Interviewer: How does an antibody grip a helical surface where a tyrosine and a phenylalanine lie among charged side chains? That is the problem posed by this target, a resolvase HTH domain-containing protein from Eubacterium.

The target sequence is: MDPYEQIRLLEDQLQTKKEYISKLEAQLEAQNSRGAGRKRKLNSKDIELIKSYRAKGCTYAEIAENFGLSVGSVYNYCNH

The starting antibody Fv is: VH: QVQLVQSGAEVKKPGASVKVSCKASGYSFRIYAMNWVRQAPGQGLEWMGWINALLEKIDYAQKVQGRVTMTADTSTSTAYMDLRSLRSDDTAVYYCARSNPYTIRGAMDVWGQGTTVTVSS VL: DIVMTQTPLSLSVTPGQPASISCKSSQSLVDSEGDTYLYWYLQKPGQPPQLLIYEVSNRFSGVPDRFSGSGSGTDFTLKISRVEAEDVGIYYCMQNLQSPYTFGQGTKVEIK

Co-folded model of the target and the binder:
């Protein structure tokens, strides 16, 4: 197999695993939201900002860290 | 730790320009907006504008629009404020201050030490 | 522009006594979603301003619980339950509901 094709396949597998991890984190966040107590409700301007950073190439993890949110929450705001 | 370090004091004549730098460290520079706020001697605080380099957004206070240019260099984590056509009433301490995206609605949570700009003939 | 008016402009307080600072805006600081864009800063002598309170009543990290903010709409108050020597400085309210972001004139707090 061409080494560049091998790299491409591994990158695809990595992206799939990252997406699955994000899904699991969102499920844990939903499970915990009843009992964990969210600190602050985001408004529509906050969600627009999150989406804007995502569109400029920030990762879900980077946005989550700087907004004090879970990665799953950021993923959900960007994809719903 | 989060820190903003500004360039040193400037003495200018009317009609000149000044460019103040603000070097950031200890945080994700590109994700925060940078505000510029000035304070004339013995006076209160006056917001001049902000820049978000990554989102390519800028907002200037109308009072200084046309005379100010705000820029940022993400490779050096440095913001700049260039004020042109200086007048004596531009004499002030100029602060940079980042906007906290977690508190988000423009809270300025970290400030530089200030840069004194004196405009006199 | 939204005008922010502080009273009093100067306050001399016996150590350990309370202090109260009023801030009034020329129009409501509440957006269409019910969020209020009012902040308090302290500028200690010889220092840059520092954030105390965000969104009316939330203390910023490291701010002592003797500081509290309250109010709604156009009328806001900062209270210091027991003033200490380190609380000396100029207090500013600020709005950023709309551009330009504007500050009150400042309230100087001194110990007598």
């Amino acid at each position: 197999m061409d080494p560049y094709e091998q790299i491409r396949l591994l990158e695809d597998q990595l992206q799939t695993k990252k997406e699955y991890i994000s899904k699991l984190e969102a499920q844990l966040e939903a499970q915990n939201s009843r009992g964990a107590g969210r600190k602050r409700k985001l408004n529509s301007k906050d969600i627009e900002l999150i989406k804007s950073y995502r569109a400029k190439g920030c990762t879900y993890a980077e946005i989550a860290e700087n907004f004090g949110l879970s990665v799953g929450s950021v993923y959900n705001y960007c994809n719903h | 730790q989060v820190q903003l370090v500004q360039s040193g004091a400037e003495v200018k004549k009317p009609g000149a320009s000044v460019k103040v730098s603000c070097k950031a460290s200890g945080y994700s520079f590109r994700i925060y907006a940078m505000n510029w706020v000035r304070q004339a001697p013995g006076q209160g605080l006056e917001w001049m504008g902000w820049i978000n380099a990554l989102l390519e957004k800028i907002d200037y206070a109308q009072k200084v629009q046309g005379r100010v240019t705000m820029t940022a260099d993400t490779s050096t984590s440095t913001a700049y404020m260039d004020l042109r056509s200086l007048r004596s009433d531009d004499t002030a301490v100029y602060y940079c201050a980042r906007s906290n995206p977690y508190t988000i609605r423009g809270a300025m949570d970290v400030w530089g030490q200030g840069t004194t700009v004196t405009v006199s003939s | 522009d939204i005008v922010m008016t502080q009273t009093p402009l100067s306050l001399s307080v016996t150590p350990g006594q309370p202090a109260s600072i009023s801030c009034k805006s020329s129009q409501s600081l509440v957006d269409s979603e019910g969020d209020t864009y009012l902040y308090w800063y302290l500028q200690k002598p010889g220092q840059p301003p520092q954030l105390l309170i965000y969104e009316v009543s939330n203390r910023f990290s490291g701010v002592p619980d003797r500081f509290s903010g309250s109010g709604s709409g156009t009328d806001f108050t900062l209270k210091i339950s027991r003033v200490e020597a380190e609380d000396v400085g100029i207090y500013y309210c600020m709005q950023n509901l709309q551009s330009p972001y504007t500050f009150g004139q400042g309230t100087k707090v001194e110990i007598k």

Designer: It has to cover nonpolar surface without burying unpaired charges. Every structure and binding outcome here is predicted from modelled complexes, not measured. Numbering runs sequentially along each chain, not by an antibody scheme, and each mutant is compared with the baseline, the best design so far.

Interviewer: Heavy-chain Ile31, in CDR-H1, rests against target Tyr53, Cys58, Glu62 and Asn66. Would isoleucine 31 to alanine raise or lower binding?

Designer: Lower it, the prediction says. Its backbone hydrogen bond to target Tyr53 survives, but the packing is gone, probably because a methyl group cannot reach that far.

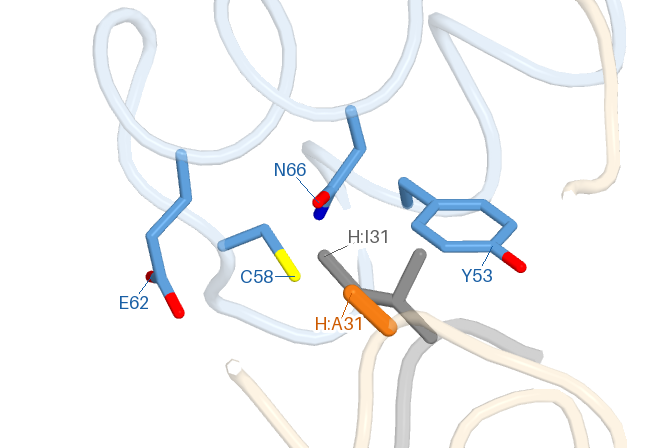
Heavy-chain isoleucine 31 (gray) to alanine (orange), with target Tyr53, Cys58, Glu62 and Asn66 in blue. Only one of the repeated predictions is pictured each time, with dashes for its possible hydrogen bonds; the discussion ignores those that don't recur across predictions.

Interviewer: Light-chain Tyr37, in CDR-L1, grazes target Asn43 and Lys45. Does tyrosine 37 to arginine bind more tightly or more loosely?

Designer: More loosely, as modelled. The mutant has no reliable pose, so contacts cannot explain why.

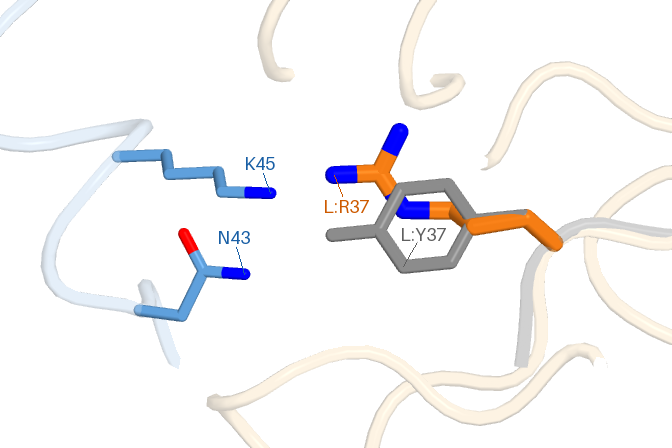
Light-chain tyrosine 37 to arginine, overlaid on the baseline pose beside target Asn43 and Lys45.

Interviewer: Heavy-chain Leu55, in CDR-H2, lies against target Ser52 and Tyr53. Would leucine 55 to lysine strengthen the grip?

Designer: No, the predicted grip weakens greatly. The pose is uncertain, though a positive charge may sit poorly near target Lys56.

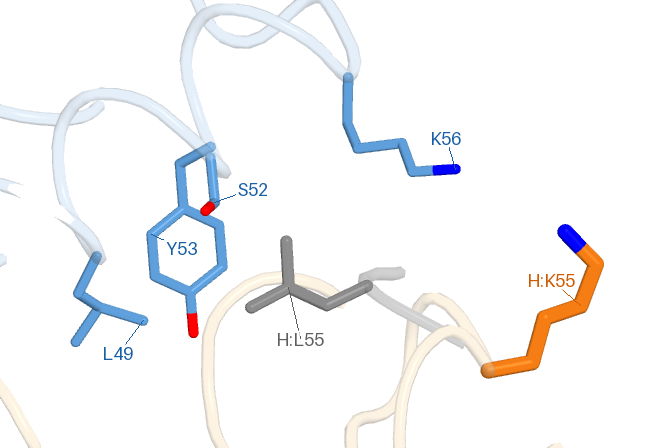
Heavy-chain leucine 55 to lysine, overlaid on the baseline pose beside target Ser52, Tyr53 and Lys56.

Interviewer: At that same contact, would heavy-chain leucine 55 to tryptophan raise or lower binding?

Designer: It is expected to lower it. No dependable pose emerges, but the double ring may be too bulky here.

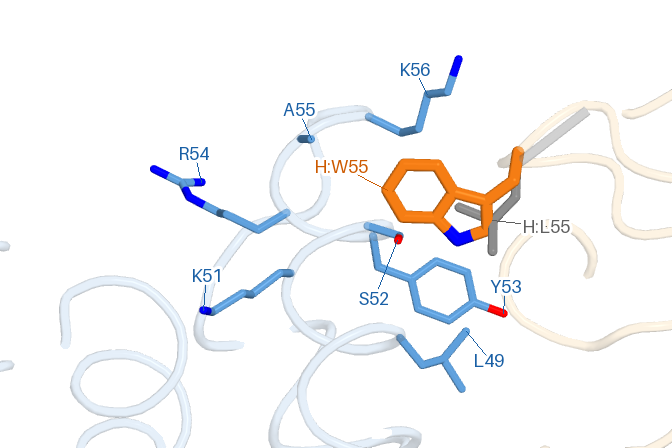
Heavy-chain leucine 55 to tryptophan, overlaid on the baseline pose beside target Leu49, Ser52, Tyr53 and Lys56.

Interviewer: And is heavy-chain leucine 55 to methionine tighter or looser?

Designer: Neither; it is predicted to bind about as well, so leucine stays. Methionine covers target Ser52 and Tyr53 and reaches Lys56, with small contact changes elsewhere. An uncharged, medium-sized nonpolar side chain seems to be enough.

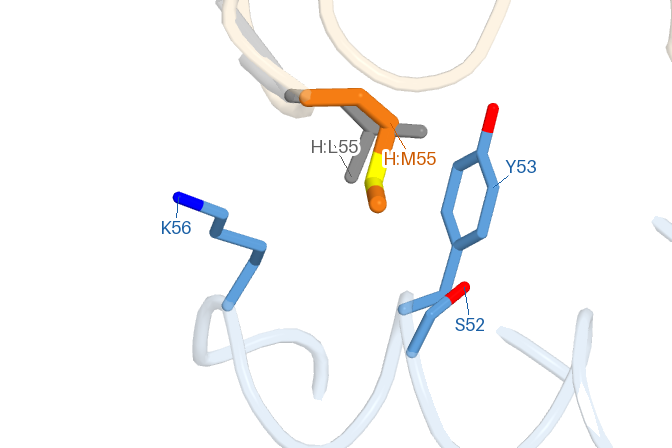
Heavy-chain leucine 55 to methionine, with target Ser52, Tyr53 and Lys56.

Interviewer: Light-chain Glu33, in CDR-L1, hydrogen-bonds to the backbone and side chain of target Ser44. Would glutamate 33 to serine strengthen the grip?

Designer: No, computed binding stays roughly where it is, and glutamate remains. Serine loses both bonds and only brushes target Asn43. Perhaps water replaces those bonds at little cost.

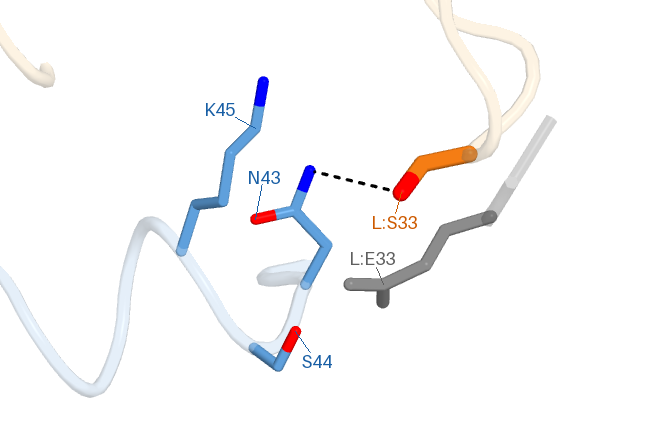
Light-chain glutamate 33 to serine, with target Asn43, Ser44 and Lys45.

Interviewer: Heavy-chain Leu54, in CDR-H2, leans on target Tyr53 and Lys56. Which way would leucine 54 to aspartate move binding?

Designer: Down, by prediction, and the pose is unresolved. Losing nonpolar cover plausibly costs more than any attraction to the target's lysine repays.

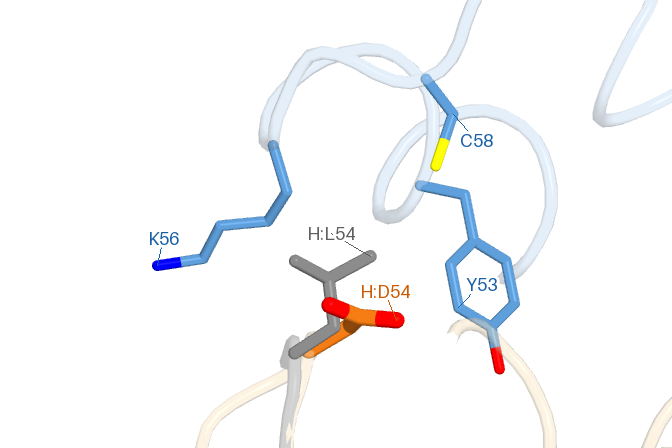
Heavy-chain leucine 54 to aspartate, overlaid on the baseline pose beside target Tyr53, Lys56 and Cys58.

Interviewer: Heavy-chain Ile31 still touches target Tyr53, Cys58, Glu62 and Asn66. Does isoleucine 31 to phenylalanine bind more tightly or more loosely?

Designer: More tightly in the model, and it becomes the baseline. The ring keeps those contacts and adds target Ile63 and Phe67, apparently filling a nonpolar hollow between helices more completely.

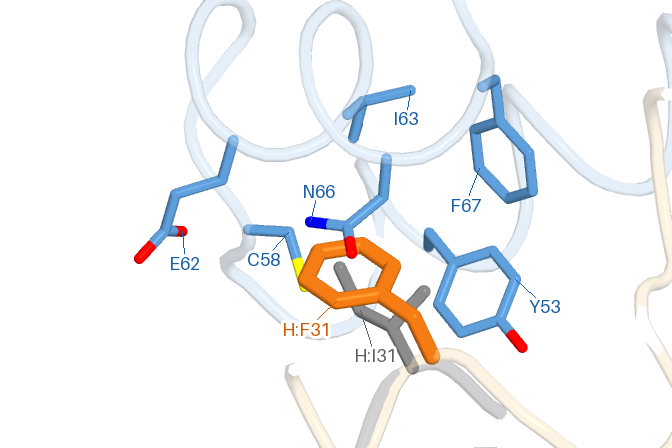
Heavy-chain isoleucine 31 to phenylalanine, with target Tyr53, Cys58, Ile63 and Phe67.

Interviewer: Heavy-chain Ser28, in CDR-H1, hydrogen-bonds to target Asn66. Would serine 28 to asparagine strengthen the grip?

Designer: No, predicted binding hardly moves, so serine stays. Asparagine only skims target Asn66, suggesting that the bond contributes little.

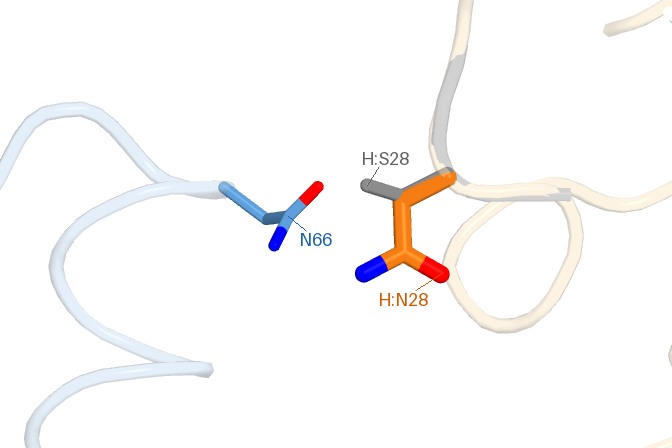
Heavy-chain serine 28 to asparagine, with target Asn66.

Interviewer: Light-chain Asp35, in CDR-L1, hydrogen-bonds to target Asn43. Would aspartate 35 to phenylalanine raise or lower binding?

Designer: Neither is expected, and the baseline stands. The ring lies along target Lys41, Leu42 and Asn43, but the hydrogen bond goes, as does a salt bridge between light-chain Asp31 and target Lys45. Gains and losses may cancel.

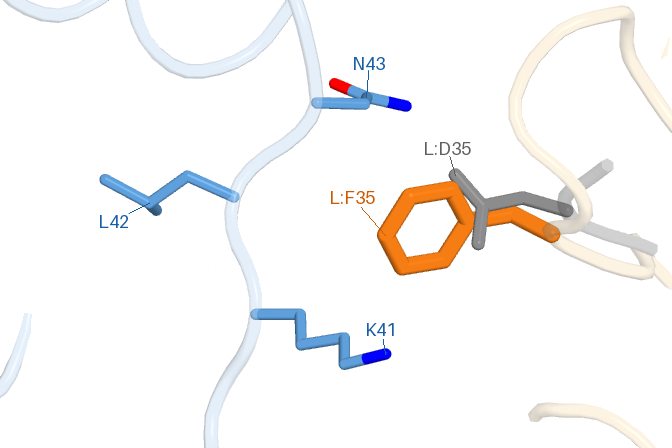
Light-chain aspartate 35 to phenylalanine, with target Lys41, Leu42 and Asn43.

Interviewer: Heavy-chain Phe31 fills its hollow, and heavy-chain Leu54 meets target Tyr53 and Lys56. Is phenylalanine 31 to tyrosine, together with leucine 54 to aspartate, tighter or looser?

Designer: Looser, as computed. Tyrosine misses target Ile63 and Phe67, aspartate makes scant contact, and two salt bridges elsewhere disappear. The aspartate swap is already unfavorable alone, so tyrosine's share is unclear.

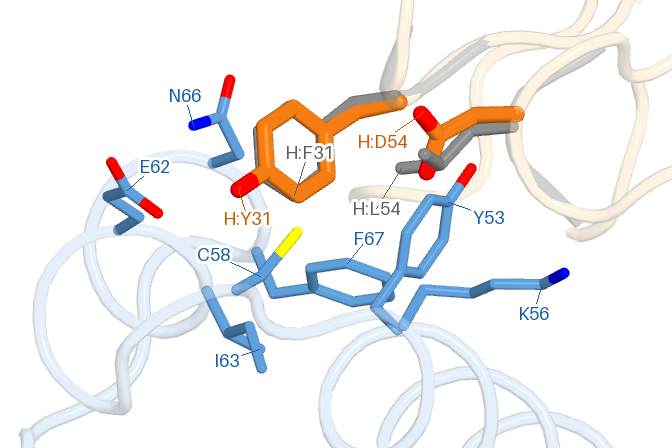
Heavy-chain phenylalanine 31 to tyrosine and leucine 54 to aspartate, with target Tyr53, Lys56, Ile63 and Phe67.

Interviewer: Against the same target Tyr53 and Lys56, would heavy-chain leucine 54 to phenylalanine strengthen the grip?

Designer: Yes, it strengthens predicted binding and joins heavy-chain Phe31 in the baseline. The ring also reaches target Cys58, probably extending the nonpolar cover around Tyr53. Heavy-chain Arg30 and Thr103 gain backbone hydrogen bonds to target Tyr53 and Arg40 respectively, though light-chain Asp31 loses its salt bridge.

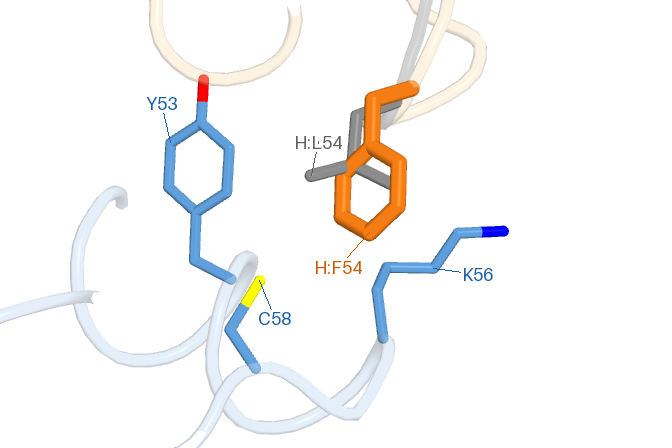
Heavy-chain leucine 54 to phenylalanine, with target Tyr53, Lys56 and Cys58.

Interviewer: Heavy-chain Phe31 reaches from target Tyr53 to Ile63 and Phe67. On this baseline, would phenylalanine 31 to isoleucine raise or lower binding?

Designer: Lower it, according to the model. Contacts with target Cys58, Ile63 and Phe67 vanish, along with the backbone bond from heavy-chain Arg30. The ring at heavy-chain position 54 apparently cannot substitute for this one.

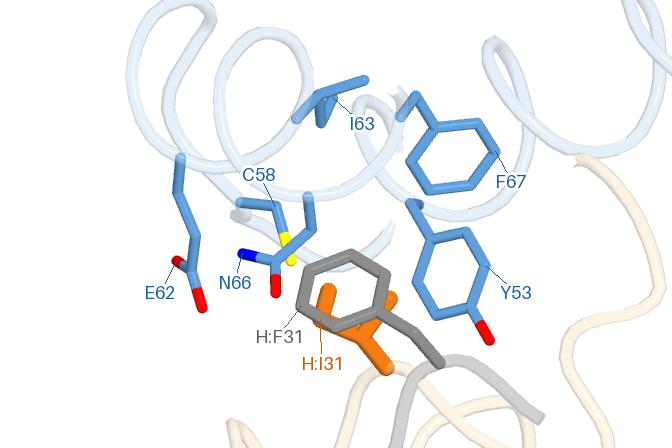
Heavy-chain phenylalanine 31 to isoleucine, with target Tyr53, Cys58, Ile63 and Phe67.

Interviewer: Heavy-chain Phe54 covers target Tyr53, Lys56 and Cys58, while light-chain Glu33 bonds to target Ser44. Is phenylalanine 54 to leucine, with glutamate 33 to aspartate, tighter or looser?

Designer: The prediction is looser. Aspartate keeps both hydrogen bonds, whereas leucine gives up target Cys58. Leucine is the likelier cause, since it undoes a swap that helps on its own.

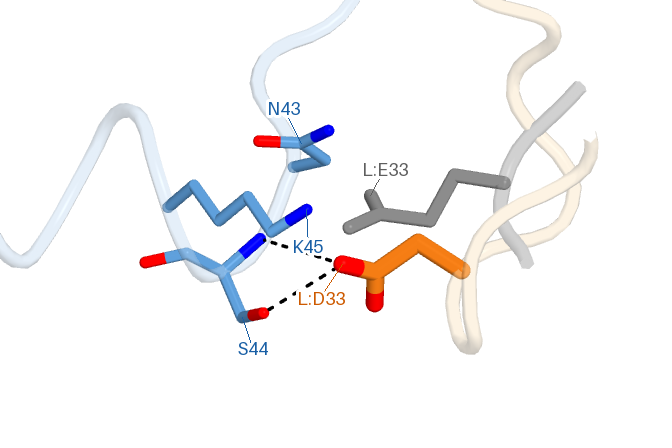
Light-chain glutamate 33 to aspartate, with target Asn43, Ser44 and Lys45.

Interviewer: Heavy-chain Ser28 bonds to target Asn66. Heavy-chain Arg105, in CDR-H3, pairs with target Asp46 and bonds to the backbone of target Lys41, while sitting close to target Arg40. Would serine 28 to aspartate plus arginine 105 to tryptophan strengthen the grip?

Designer: Yes, modelled binding improves, and both swaps enter the baseline. Aspartate scarcely meets target Asn66, and tryptophan trades arginine's contacts for packing against target Lys45. Target Arg40 loses two hydrogen bonds to the CDR-H3 backbone but gains a salt bridge with light-chain Asp35. Relieving repulsion between the arginines may help, although neither swap is tested alone.

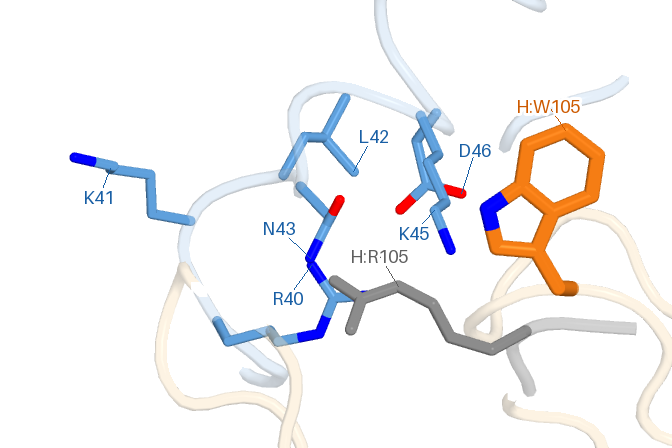
Heavy-chain arginine 105 to tryptophan, with target Arg40, Lys41, Lys45 and Asp46.

Interviewer: Heavy-chain Phe31 now touches target Tyr53, Cys58, Glu62, Ile63 and Asn66. Would phenylalanine 31 to threonine raise or lower binding?

Designer: Lower it sharply, by prediction. The pose shifts, and threonine keeps only target Tyr53 and Asn66. Both it and heavy-chain Asp28 hydrogen-bond to that asparagine, which seems poor compensation for the lost packing.

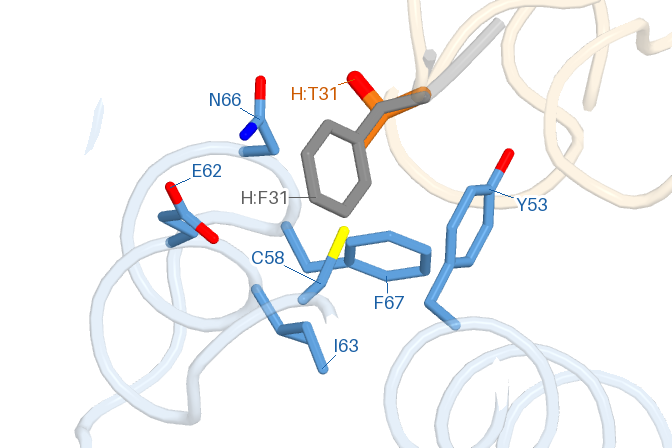
Heavy-chain phenylalanine 31 to threonine, with target Tyr53, Cys58, Ile63 and Asn66.

Interviewer: Heavy-chain Phe31 has those same neighbors, and heavy-chain Trp105 rests on target Lys45. Is phenylalanine 31 to threonine, with tryptophan 105 to methionine, tighter or looser?

Designer: Far looser, as modelled. Threonine again exchanges packing for a hydrogen bond, and methionine finds no lasting contact. The threonine swap alone causes a large drop, so methionine's effect cannot be separated.

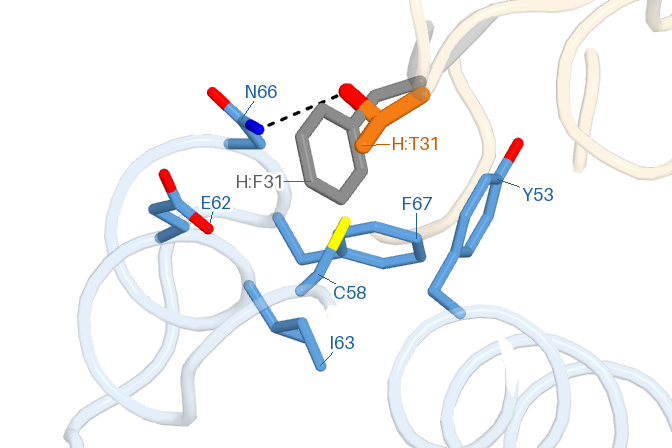
Heavy-chain phenylalanine 31 to threonine in the double mutant, with target Tyr53, Cys58, Ile63 and Asn66.

Interviewer: Which design ranks highest overall?

Designer: The one with four heavy-chain swaps: serine 28 to aspartate, isoleucine 31 to phenylalanine, leucine 54 to phenylalanine and arginine 105 to tryptophan. It is predicted to bind far better than the start, with a confidently modelled interface.

Its sequence is: VH: QVQLVQSGAEVKKPGASVKVSCKASGYDFRFYAMNWVRQAPGQGLEWMGWINAFLEKIDYAQKVQGRVTMTADTSTSTAYMDLRSLRSDDTAVYYCARSNPYTIWGAMDVWGQGTTVTVSS VL: DIVMTQTPLSLSVTPGQPASISCKSSQSLVDSEGDTYLYWYLQKPGQPPQLLIYEVSNRFSGVPDRFSGSGSGTDFTLKISRVEAEDVGIYYCMQNLQSPYTFGQGTKVEIK

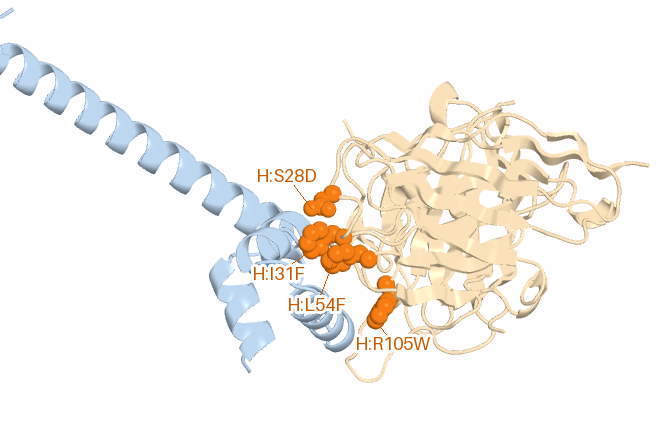
The whole final complex, with the target pale blue, the binder pale orange and side chains that differ from the start as orange spheres.

Interviewer: What does this target want from a binder?

Designer: The predictions chiefly favor nonpolar cover around target Tyr53 and Cys58, supplied by phenylalanines at heavy-chain positions 31 and 54. Next door, heavy-chain position 55 prefers leucine or methionine.

Around the target's basic stretch from Arg40 to Lys45, they favor keeping light-chain Tyr37, and heavy-chain Trp105 when accompanied by heavy-chain Asp28. Individual hydrogen bonds from light-chain positions 33 and 35 appear to matter less.

They disfavor smaller side chains at heavy-chain position 31, aspartate at 54, lysine or tryptophan at 55, and arginine at light-chain position 37. Above all, they argue against giving up aromatic packing beside target Tyr53, even in exchange for new hydrogen bonds.